# Substitutions in a minibinder against UPF0260 protein HLUCCA12_16030

The site on this target, UPF0260 protein HLUCCA12_16030 from Pseudomonadota, mixes acidic side chains with nonpolar ones around the exposed edge of a strand. Covering nonpolar surface is generally favorable, but removing water from carboxylates and backbone groups is costly unless they find new partners. The binder examined here is a minibinder of 73 residues. All structures and changes in binding come from computation, not measurement.

Target sequence: MMRHRFWETVPLNRMTPQEWEALCDGCGKCCLNKLEDADTGEVFFTRIACRLFDDASCRCGNYAIRKSLVPECVVLTPDTLSEIAYWMPRSCAYRRLNEGRGLADWHPLVSGDPDSVHRAGVSVRGQTLPEYEIPEEDWEDHIIEEEI

Starting binder sequence: QRRRRLRPFRFFPERVSPGMTDEELRAIFRRLFERRGLDYSEEEVQEAADYVRRKGLGGYAYPYFREFLRERR

Computed backbone of the complex, before any changes:
């Protein structure tokens, strides 16, 4: 069940599973590997994508079983969102709603078009390298410097 | 500019709960110190465990650990 404009009217913890999953804009950023400063804890995104990520479709190639293949993959729930939002992309609908900012105009739920995230330049489609091609010591050469 | 010490960031899914023993908490925080590549003593591990117990336990361990480190510096 998907209520009319549920992202404006339904508290995050009361959304149906269908509503919750629909908040994902398909940007692919959550599948990017991140680096953390050992001293400060600051988190940096890289263009080095999870081995399961399909760069062309901008989707996880094995979504249903992703946790069994990549145990570190985050399953986002309303109960834990505030704990992990600090390292989520600022563009992410889940983070935006957690912060009270609403969905961006390019979000597919707002635009009615699943491709609007790509046309807006928000997604990583076609812009990643698979993690199995880049040694971890080189990942810092691939940090995304723009606000993500 | 300070040279960054960057390491792969991996989500750490272990949670802390009120029923955990000090040994269970210490085991979690040892792994977190090691994951960050930080030198540590067993005293510091116990301090981290004490910190999270004062916060009331509940939630992912790593956010508490990050807060603990920040407050000590």
């Amino acid at each position: 069940m998907m209520r009319h404009r549920f992202w404006e009217t339904v508290p995050l913890n009361r959304m149906t599973p269908q509503e919750w999953e629909a908040l994902c804009d398909g940007c692919g950023k959550c599948c990017l590997n991140k680096l953390e400063d050992a001293d400060t804890g600051e988190v940096f995104f890289t263009r080095i994508a999870c081995r399961l990520f399909d760069d062309a479709s901008c989707r996880c190639g094995n979504y249903a079983i992703r946790k069994s293949l990549v145990p570190e993959c985050v399953v986002l729930t309303p109960d834990t969102l505030s704990e992990i939002a600090y390292w989520m992309p600022r563009s992410c609908a889940y983070r935006r709603l957690n912060e009270g900012r609403g969905l961006a105009d390019w979000h597919p739920l707002v635009s009615g078009d699943p491709d609007s995230v790509h046309r807006a330049g928000v997604s990583v489609r076609g812009q990643t390298l698979p993690e199995y091609e880049i040694p971890e010591e080189d990942w810092e050469d691939h940090i995304i410097e723009e606000e993500i | 500019q300070r040279r960054r010490r960057l390491r792969p960031f991996r989500f750490f899914p272990e949670r802390v709960s009120p029923g955990m023993t000090d040994e269970e908490l210490r085991a979690i925080f040892r792994r977190l110190f090691e994951r960050r590549g930080l030198d540590y003593s067993e005293e510091e591990v116990q301090e981290a465990a004490d910190y999270v117990r004062r916060k009331g336990l509940g939630g992912y361990a790593y956010p508490y650990f990050r807060e603990f480190l920040r407050e000590r510096r």

In the starting model, binder Arg5, Arg7 and Phe9 form backbone hydrogen bonds with target Ala38, Glu36 and Lys34, respectively. Binder Arg36, Tyr62 and Arg66 surround the side chain of target Glu36, while binder Tyr60 and Pro63 meet the target helix bearing Glu83. Each step modifies the current lead, the best design so far, and its substitutions are carried forward only if predicted binding improves.

## The paired strand and its flanks

Where L6D and R36E are made in step 1, predicted affinity falls steeply, and the model cannot place the binder reliably. In the current lead, Leu6 rests against target Leu35, Asp37 and Phe44, and binder Arg36 forms a salt bridge with target Glu36. Both substitutions introduce carboxylates beside acidic residues, so repulsion is a likely cause, although their effects cannot be separated.

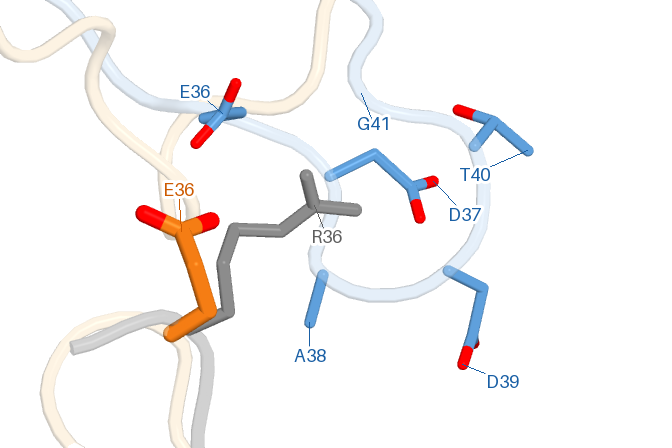
R36E, overlaid on the earlier pose, with the old side chain gray, the new one orange and target Glu36 through Gly41 blue. These views use one predicted model apiece and draw its polar contacts as dashes; the text goes by what most predictions agree on, which may be fewer bonds.

In step 2, the computed verdict on L6N and F11W is greatly reduced binding, with no dependable bound arrangement. Asparagine puts a polar amide where leucine covers target Leu35 and Phe44. Tryptophan may be too bulky for the place that binder Phe11 occupies against target Val74 and Trp87.

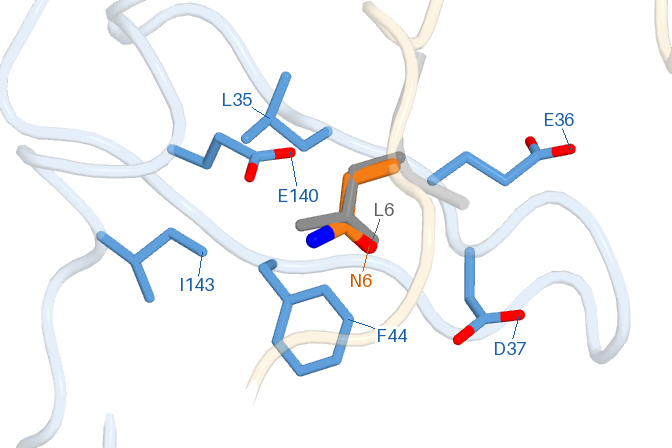
L6N beside target Leu35, Asp37 and Phe44.

## The helical face and the salt bridges

Modeling of step 3 suggests that Y60E and Y62L loosen binding relative to the current lead. The variant's placement is uncertain. Binder Tyr60 lies against target Thr80, Glu83 and Ile84, where a glutamate would face a like charge. Leucine at binder position 62 lacks the hydroxyl with which tyrosine can hydrogen bond to target Glu36.

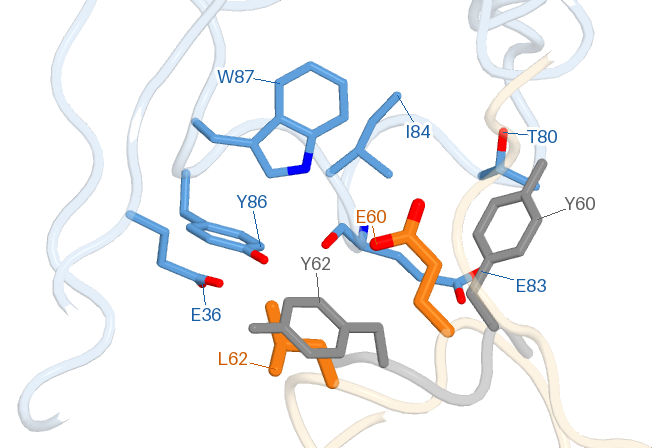
Y60E and Y62L, overlaid on the earlier pose, with target Glu36, Thr80, Glu83 and Ile84.

With R2I and R10K in step 4, predicted affinity drops, and no clear binding mode emerges. Isoleucine cannot replace the salt bridge from binder Arg2 to target Asp39. Lysine retains the charge of binder Arg10, but its shorter side chain may reach target Glu136 less well.

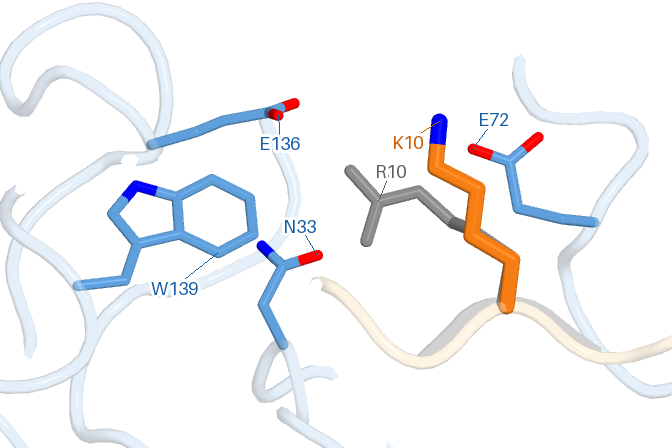
R10K near target Asn33, Glu72, Glu136 and Trp139.

## The end of the strand and the adjoining loop

The computed verdict on F9I and F12Y, in step 5, is improved binding, and this variant becomes the current lead. Binder Ile9 keeps the backbone hydrogen bond to target Lys34 and the contacts with Leu35, Glu36 and Trp87, while exchanging target Val43 for Tyr86. Binder Pro8 also gains contact with target Leu35. An aliphatic side chain may fit here better than a ring. Binder position 12 has no persistent target contact before or after, but an indirect contribution remains possible.

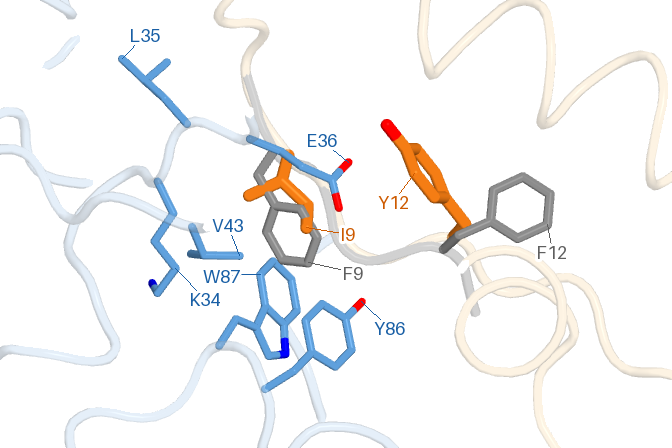
F9I and F12Y with target Lys34, Leu35, Val43, Tyr86 and Trp87.

The modeled complex in step 6 suggests that P8W and G59Y greatly loosen binding. Binder Trp8 still meets target Leu35 and Trp139 but loses proline's contact with Glu136, and binder Arg5 loses its salt bridge to target Asp39. New contacts, including those from binder Tyr59 to target Thr80 and Glu83, apparently do not compensate. Proline may help set the shape of the binder strand.

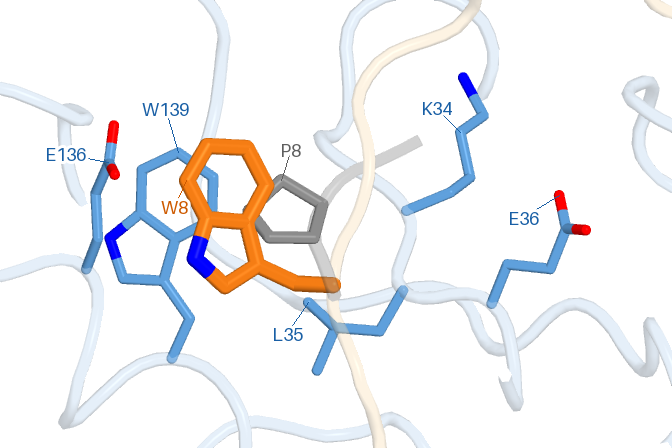
P8W beside target Leu35, Glu136 and Trp139.

Where R4H and F11M are made in step 7, expected affinity falls sharply, and the binder has no well-defined position. Arg4 of the current lead only grazes target Asp37, whereas binder Phe11 sits against target Val74 and Trp87. Exchanging that rigid ring for a flexible chain is a plausible cause, though the lost positive charge may also matter.

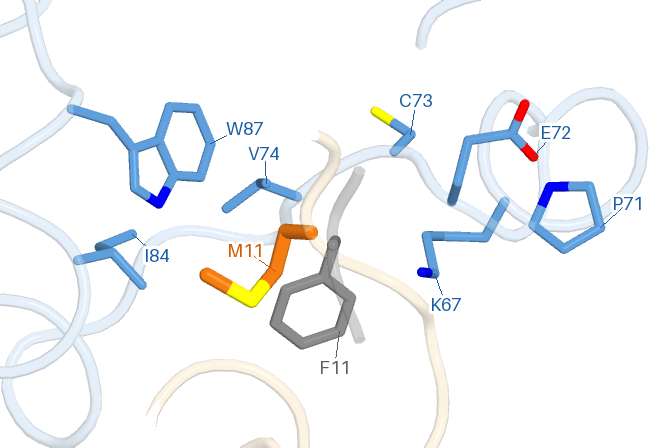
F11M among target Glu72, Val74, Ile84 and Trp87.

For F11Y and Y60F in step 8, the predicted verdict is much weaker binding, without a trustworthy model of the complex. The pair adds a hydroxyl near target Val74 and Trp87 and removes one from the ring beside target Thr80 and Glu83. Burying the new hydroxyl could be costly, but the contacts do not readily explain so large a loss.

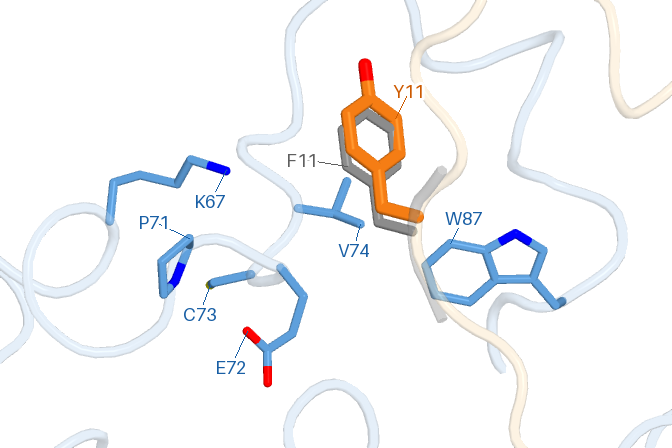
F11Y among target Glu72, Cys73, Val74 and Trp87.

Modeling of step 9 suggests that R10Y and Y60N loosen binding severely, leaving the bound geometry unresolved. Tyrosine lacks the charge that pairs binder Arg10 with target Glu136. Asparagine at binder position 60 offers less nonpolar surface to target Thr80 and Glu83, and either loss may contribute.

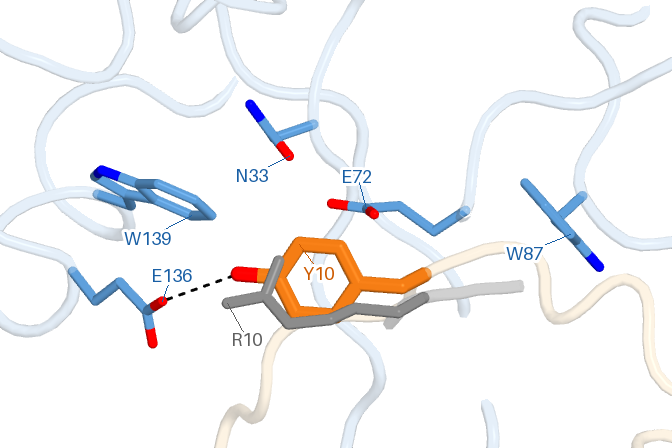
R10Y near target Glu72, Trp87, Glu136 and Trp139.

With P8M and G59K in step 10, predicted affinity declines steeply. The binder shifts along the target strand: its Arg7 now pairs with the backbone of target Ala38, displacing binder Arg5, and its Ile9 pairs with target Glu36. Binder Met8 leaves target Trp139 for the surface around Phe44, while binder Lys59 touches target Glu83. Proline has no backbone hydrogen to donate, so its removal may permit this different strand alignment.

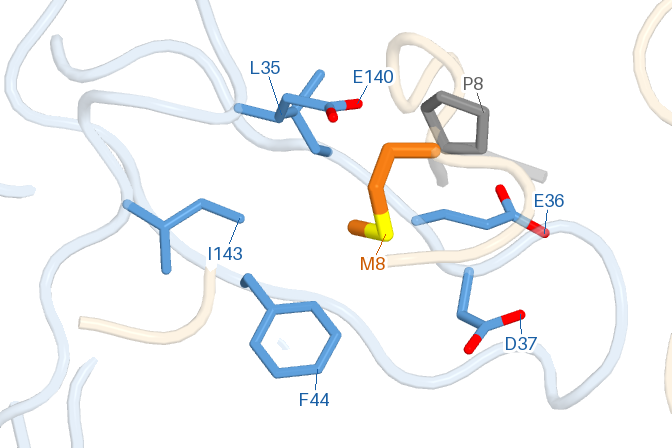
P8M, with the old binder overlaid on the new pose, beside target Leu35, Asp37, Phe44 and Glu140.

In step 11, the computed verdict on P8R and R15P is greatly reduced binding, and no reliable complex is obtained. Arginine puts a long, charged chain where binder Pro8 fits against target Leu35 and Trp139. Binder Arg15 has no lasting target contact in the current lead, but a proline there could distort the loop.

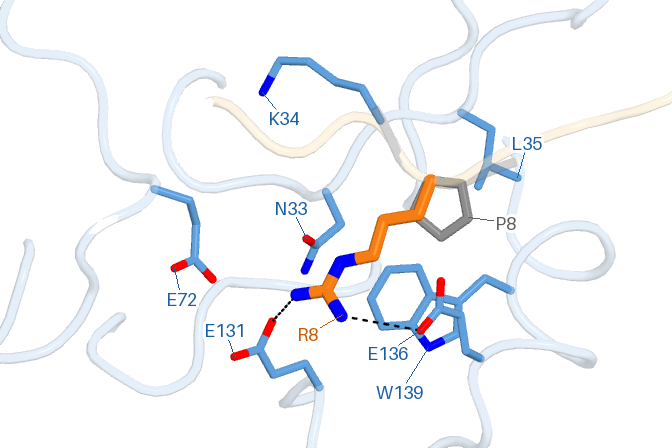
P8R near target Leu35, Glu131, Glu136 and Trp139.

## The binder's helices and their surroundings

The modeled complex in step 12 suggests that R3K and R36E loosen binding by a large margin. Neither new side chain holds a target contact. Binder Arg3 only brushes target Glu140 in the current lead, but Arg36 bonds to target Glu36 and the Ala38 backbone. In the variant, binder Tyr62 also loses target Glu36, although binder Arg70 gains a salt bridge to it. As in step 1, charge reversal probably disrupts this polar network.

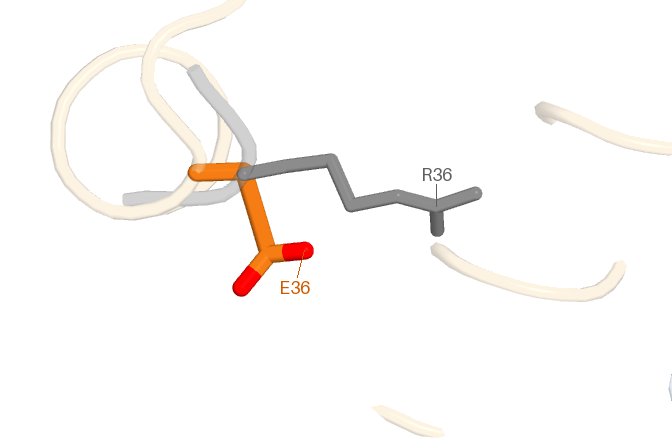
R36E, with the old binder overlaid on the new pose and no target residue near enough to draw.

Where P8W and R66S are made in step 13, modeled affinity falls far below that of the current lead, and the binder's placement is doubtful. Binder Pro8 is again replaced by a bulky ring. Serine is uncharged and probably too short to reproduce the links from binder Arg66 to target Glu36, Gly41 and Tyr86.

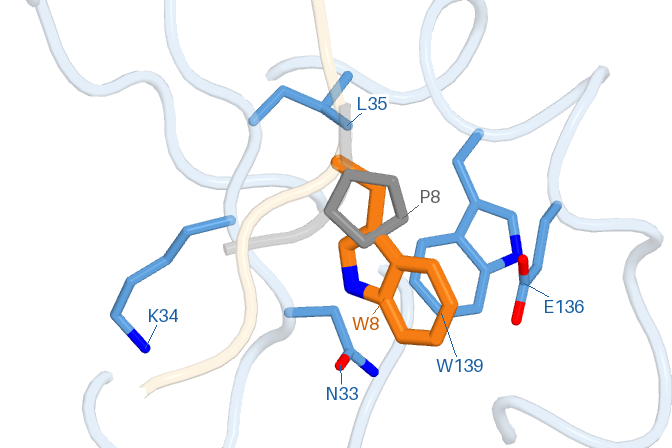
P8W beside target Lys34, Leu35, Glu136 and Trp139.

The predicted verdict on Y60S and R66F, in step 14, is a large loss of binding, with no settled interface. Serine offers little surface to target Thr80 and Glu83. Phenylalanine might still touch target Tyr86, but it cannot supply arginine's salt bridge to target Glu36 or its hydrogen bond to the Gly41 backbone.

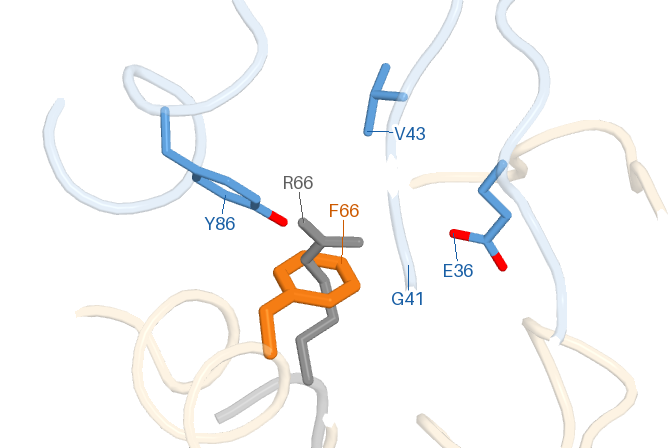
R66F with target Glu36, Gly41, Val43 and Tyr86.

The modeled complex in step 15 suggests that L32F and Y60L tighten binding, and both enter the current lead. Binder Leu60 lies against target Glu83 and forms a backbone hydrogen bond to it, though the contact with target Thr80 lapses. Binder Arg2 gains a salt bridge to target Asp37. Binder position 32 has no consistent target contact in either form, so any effect of phenylalanine probably acts through the binder's own fold. Neither substitution can be credited alone.

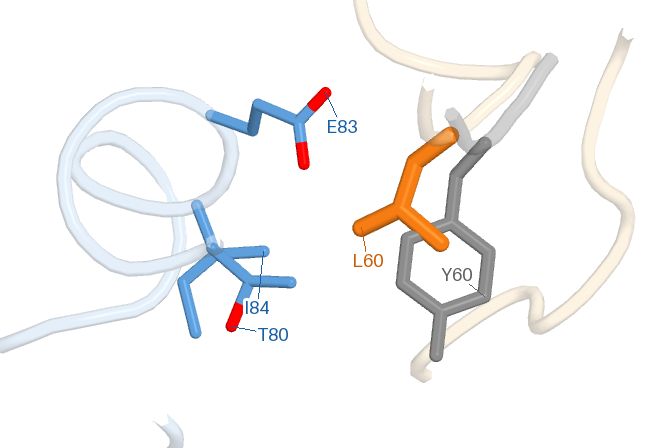
Y60L beside target Thr80, Glu83 and Ile84.

## The target strand and the neighboring aromatic surface

With I9E and R36K in step 16, predicted affinity drops sharply, and the model finds no convincing arrangement. Glutamate brings a negative charge to the surface that binder Ile9 covers, which includes target Leu35, Tyr86, Trp87 and the acidic Glu36. Lysine keeps the charge of binder Arg36 but may be less able to engage target Glu36 and the Ala38 backbone together.

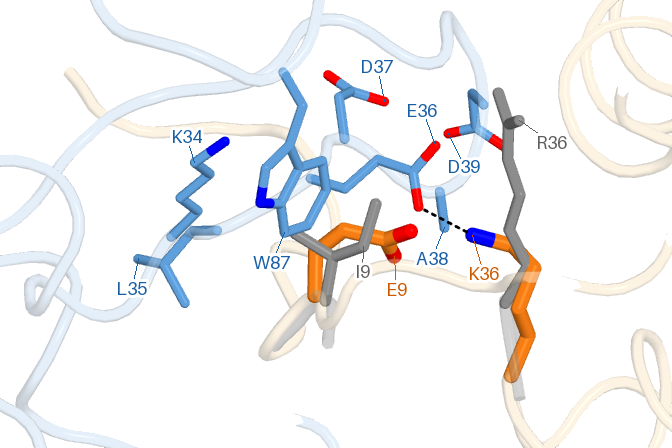
I9E and R36K with target Lys34 through Asp39 and Trp87.

In step 17, the computed verdict on I9F and R10L is much weaker binding. Binder Phe9 resumes its original contacts, touching target Val43 instead of Tyr86. Binder Leu10 stays against target Glu72 but loses Trp139 and the salt bridge to Glu136. Contacts from binder Pro8 to target Leu35 and from binder Pro63 to target Glu83 also disappear. Both the restored ring and the missing charge may contribute.

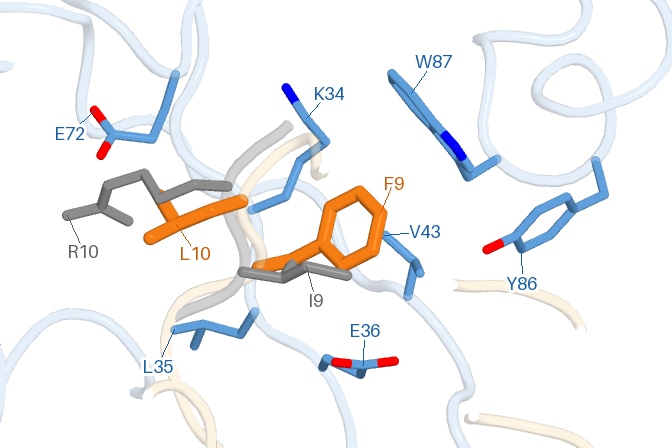
I9F and R10L with target Leu35, Val43, Glu72, Tyr86 and Trp87.

Modeling of step 18 suggests that L6S and Y62F greatly loosen binding, and the variant cannot be positioned with confidence. Serine removes most of the nonpolar bulk facing target Leu35 and Phe44, while phenylalanine lacks the hydroxyl for bonding to target Glu36. The result is consistent with the earlier replacements at both binder positions.

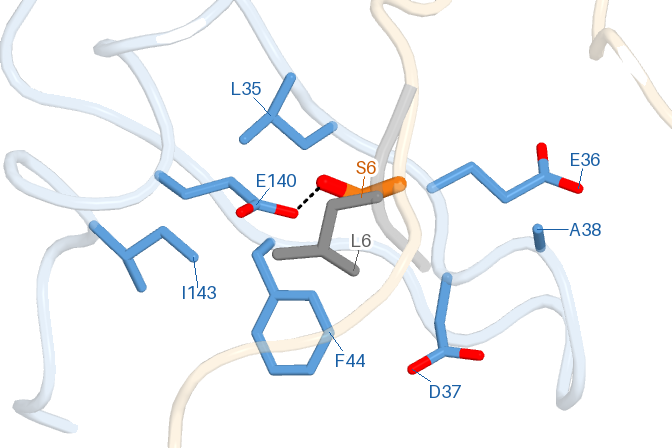
L6S beside target Leu35, Asp37, Phe44 and Ile143.

Where I9L and F29M are made in step 19, predicted affinity climbs, and the variant becomes the current lead. Binder Leu9 keeps the backbone bond to target Lys34 and reaches Val43, Tyr86 and Trp87 together, while giving up Leu35. Binder Arg15 gains a salt bridge to target Asp79, and binder Leu60 and Pro63 gain contact with target Thr80 and Tyr86, respectively. Leucine's branching may suit this surface better, although binder position 29, which has no stable target contact, could act indirectly.

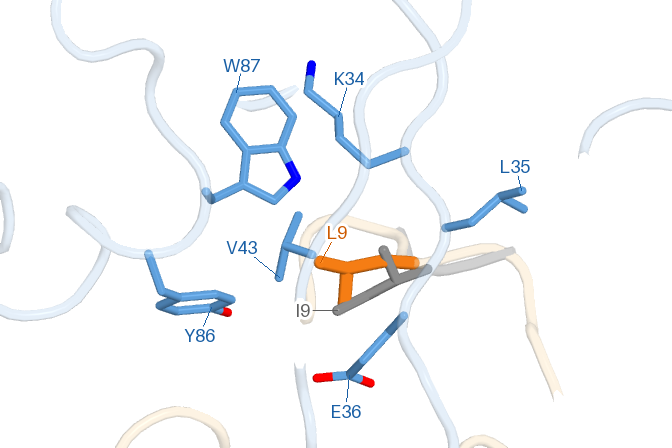
I9L with target Lys34, Glu36, Val43, Tyr86 and Trp87.

## The whole interface

The best design is the product of step 19. It carries F9L, F12Y, F29M, L32F and Y60L relative to the start, and its predicted binding is far better.

Final binder sequence: QRRRRLRPLRFYPERVSPGMTDEELRAIMRRFFERRGLDYSEEEVQEAADYVRRKGLGGLAYPYFREFLRERR

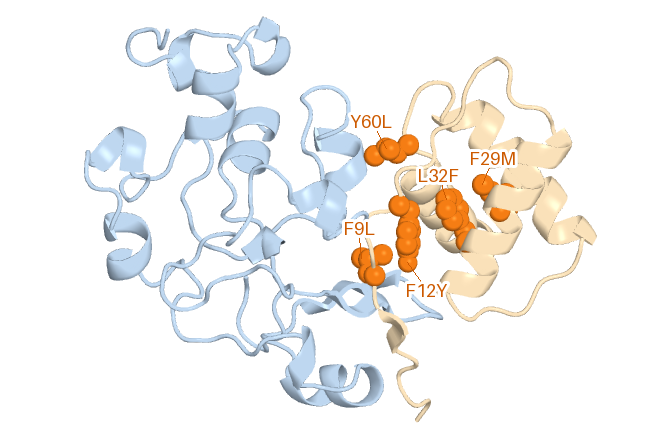
The final complex, with the target pale blue, the binder pale orange and side chains that differ from the start as orange spheres.

Because every step combines two substitutions, preferences at single positions are inferences. The predictions favor a binder strand paired with the target backbone from Lys34 to Ala38, with nonpolar Leu6 over target Phe44 and a compact, rigid Pro8 against target Trp139. They favor an aliphatic residue at binder position 9, particularly leucine, between target Val43, Tyr86 and Trp87. Phenylalanine is preferred at binder position 11, beside target Val74, and leucine at position 60, beside target Thr80 and Glu83.

Around these contacts, the predictions favor positive charges and hydrogen bond donors facing the target's acids: binder Arg36, Tyr62 and Arg66 at target Glu36, binder Arg10 at target Glu136, and binder Arg5 at target Asp39. They disfavor designs with carboxylates at binder positions 6, 9, 36 or 60, small polar residues at 6 or 60, or larger residues in place of Pro8. Even conservative replacements of binder Arg10, Phe11, Arg36 and Tyr62 occur only in variants predicted to bind less well.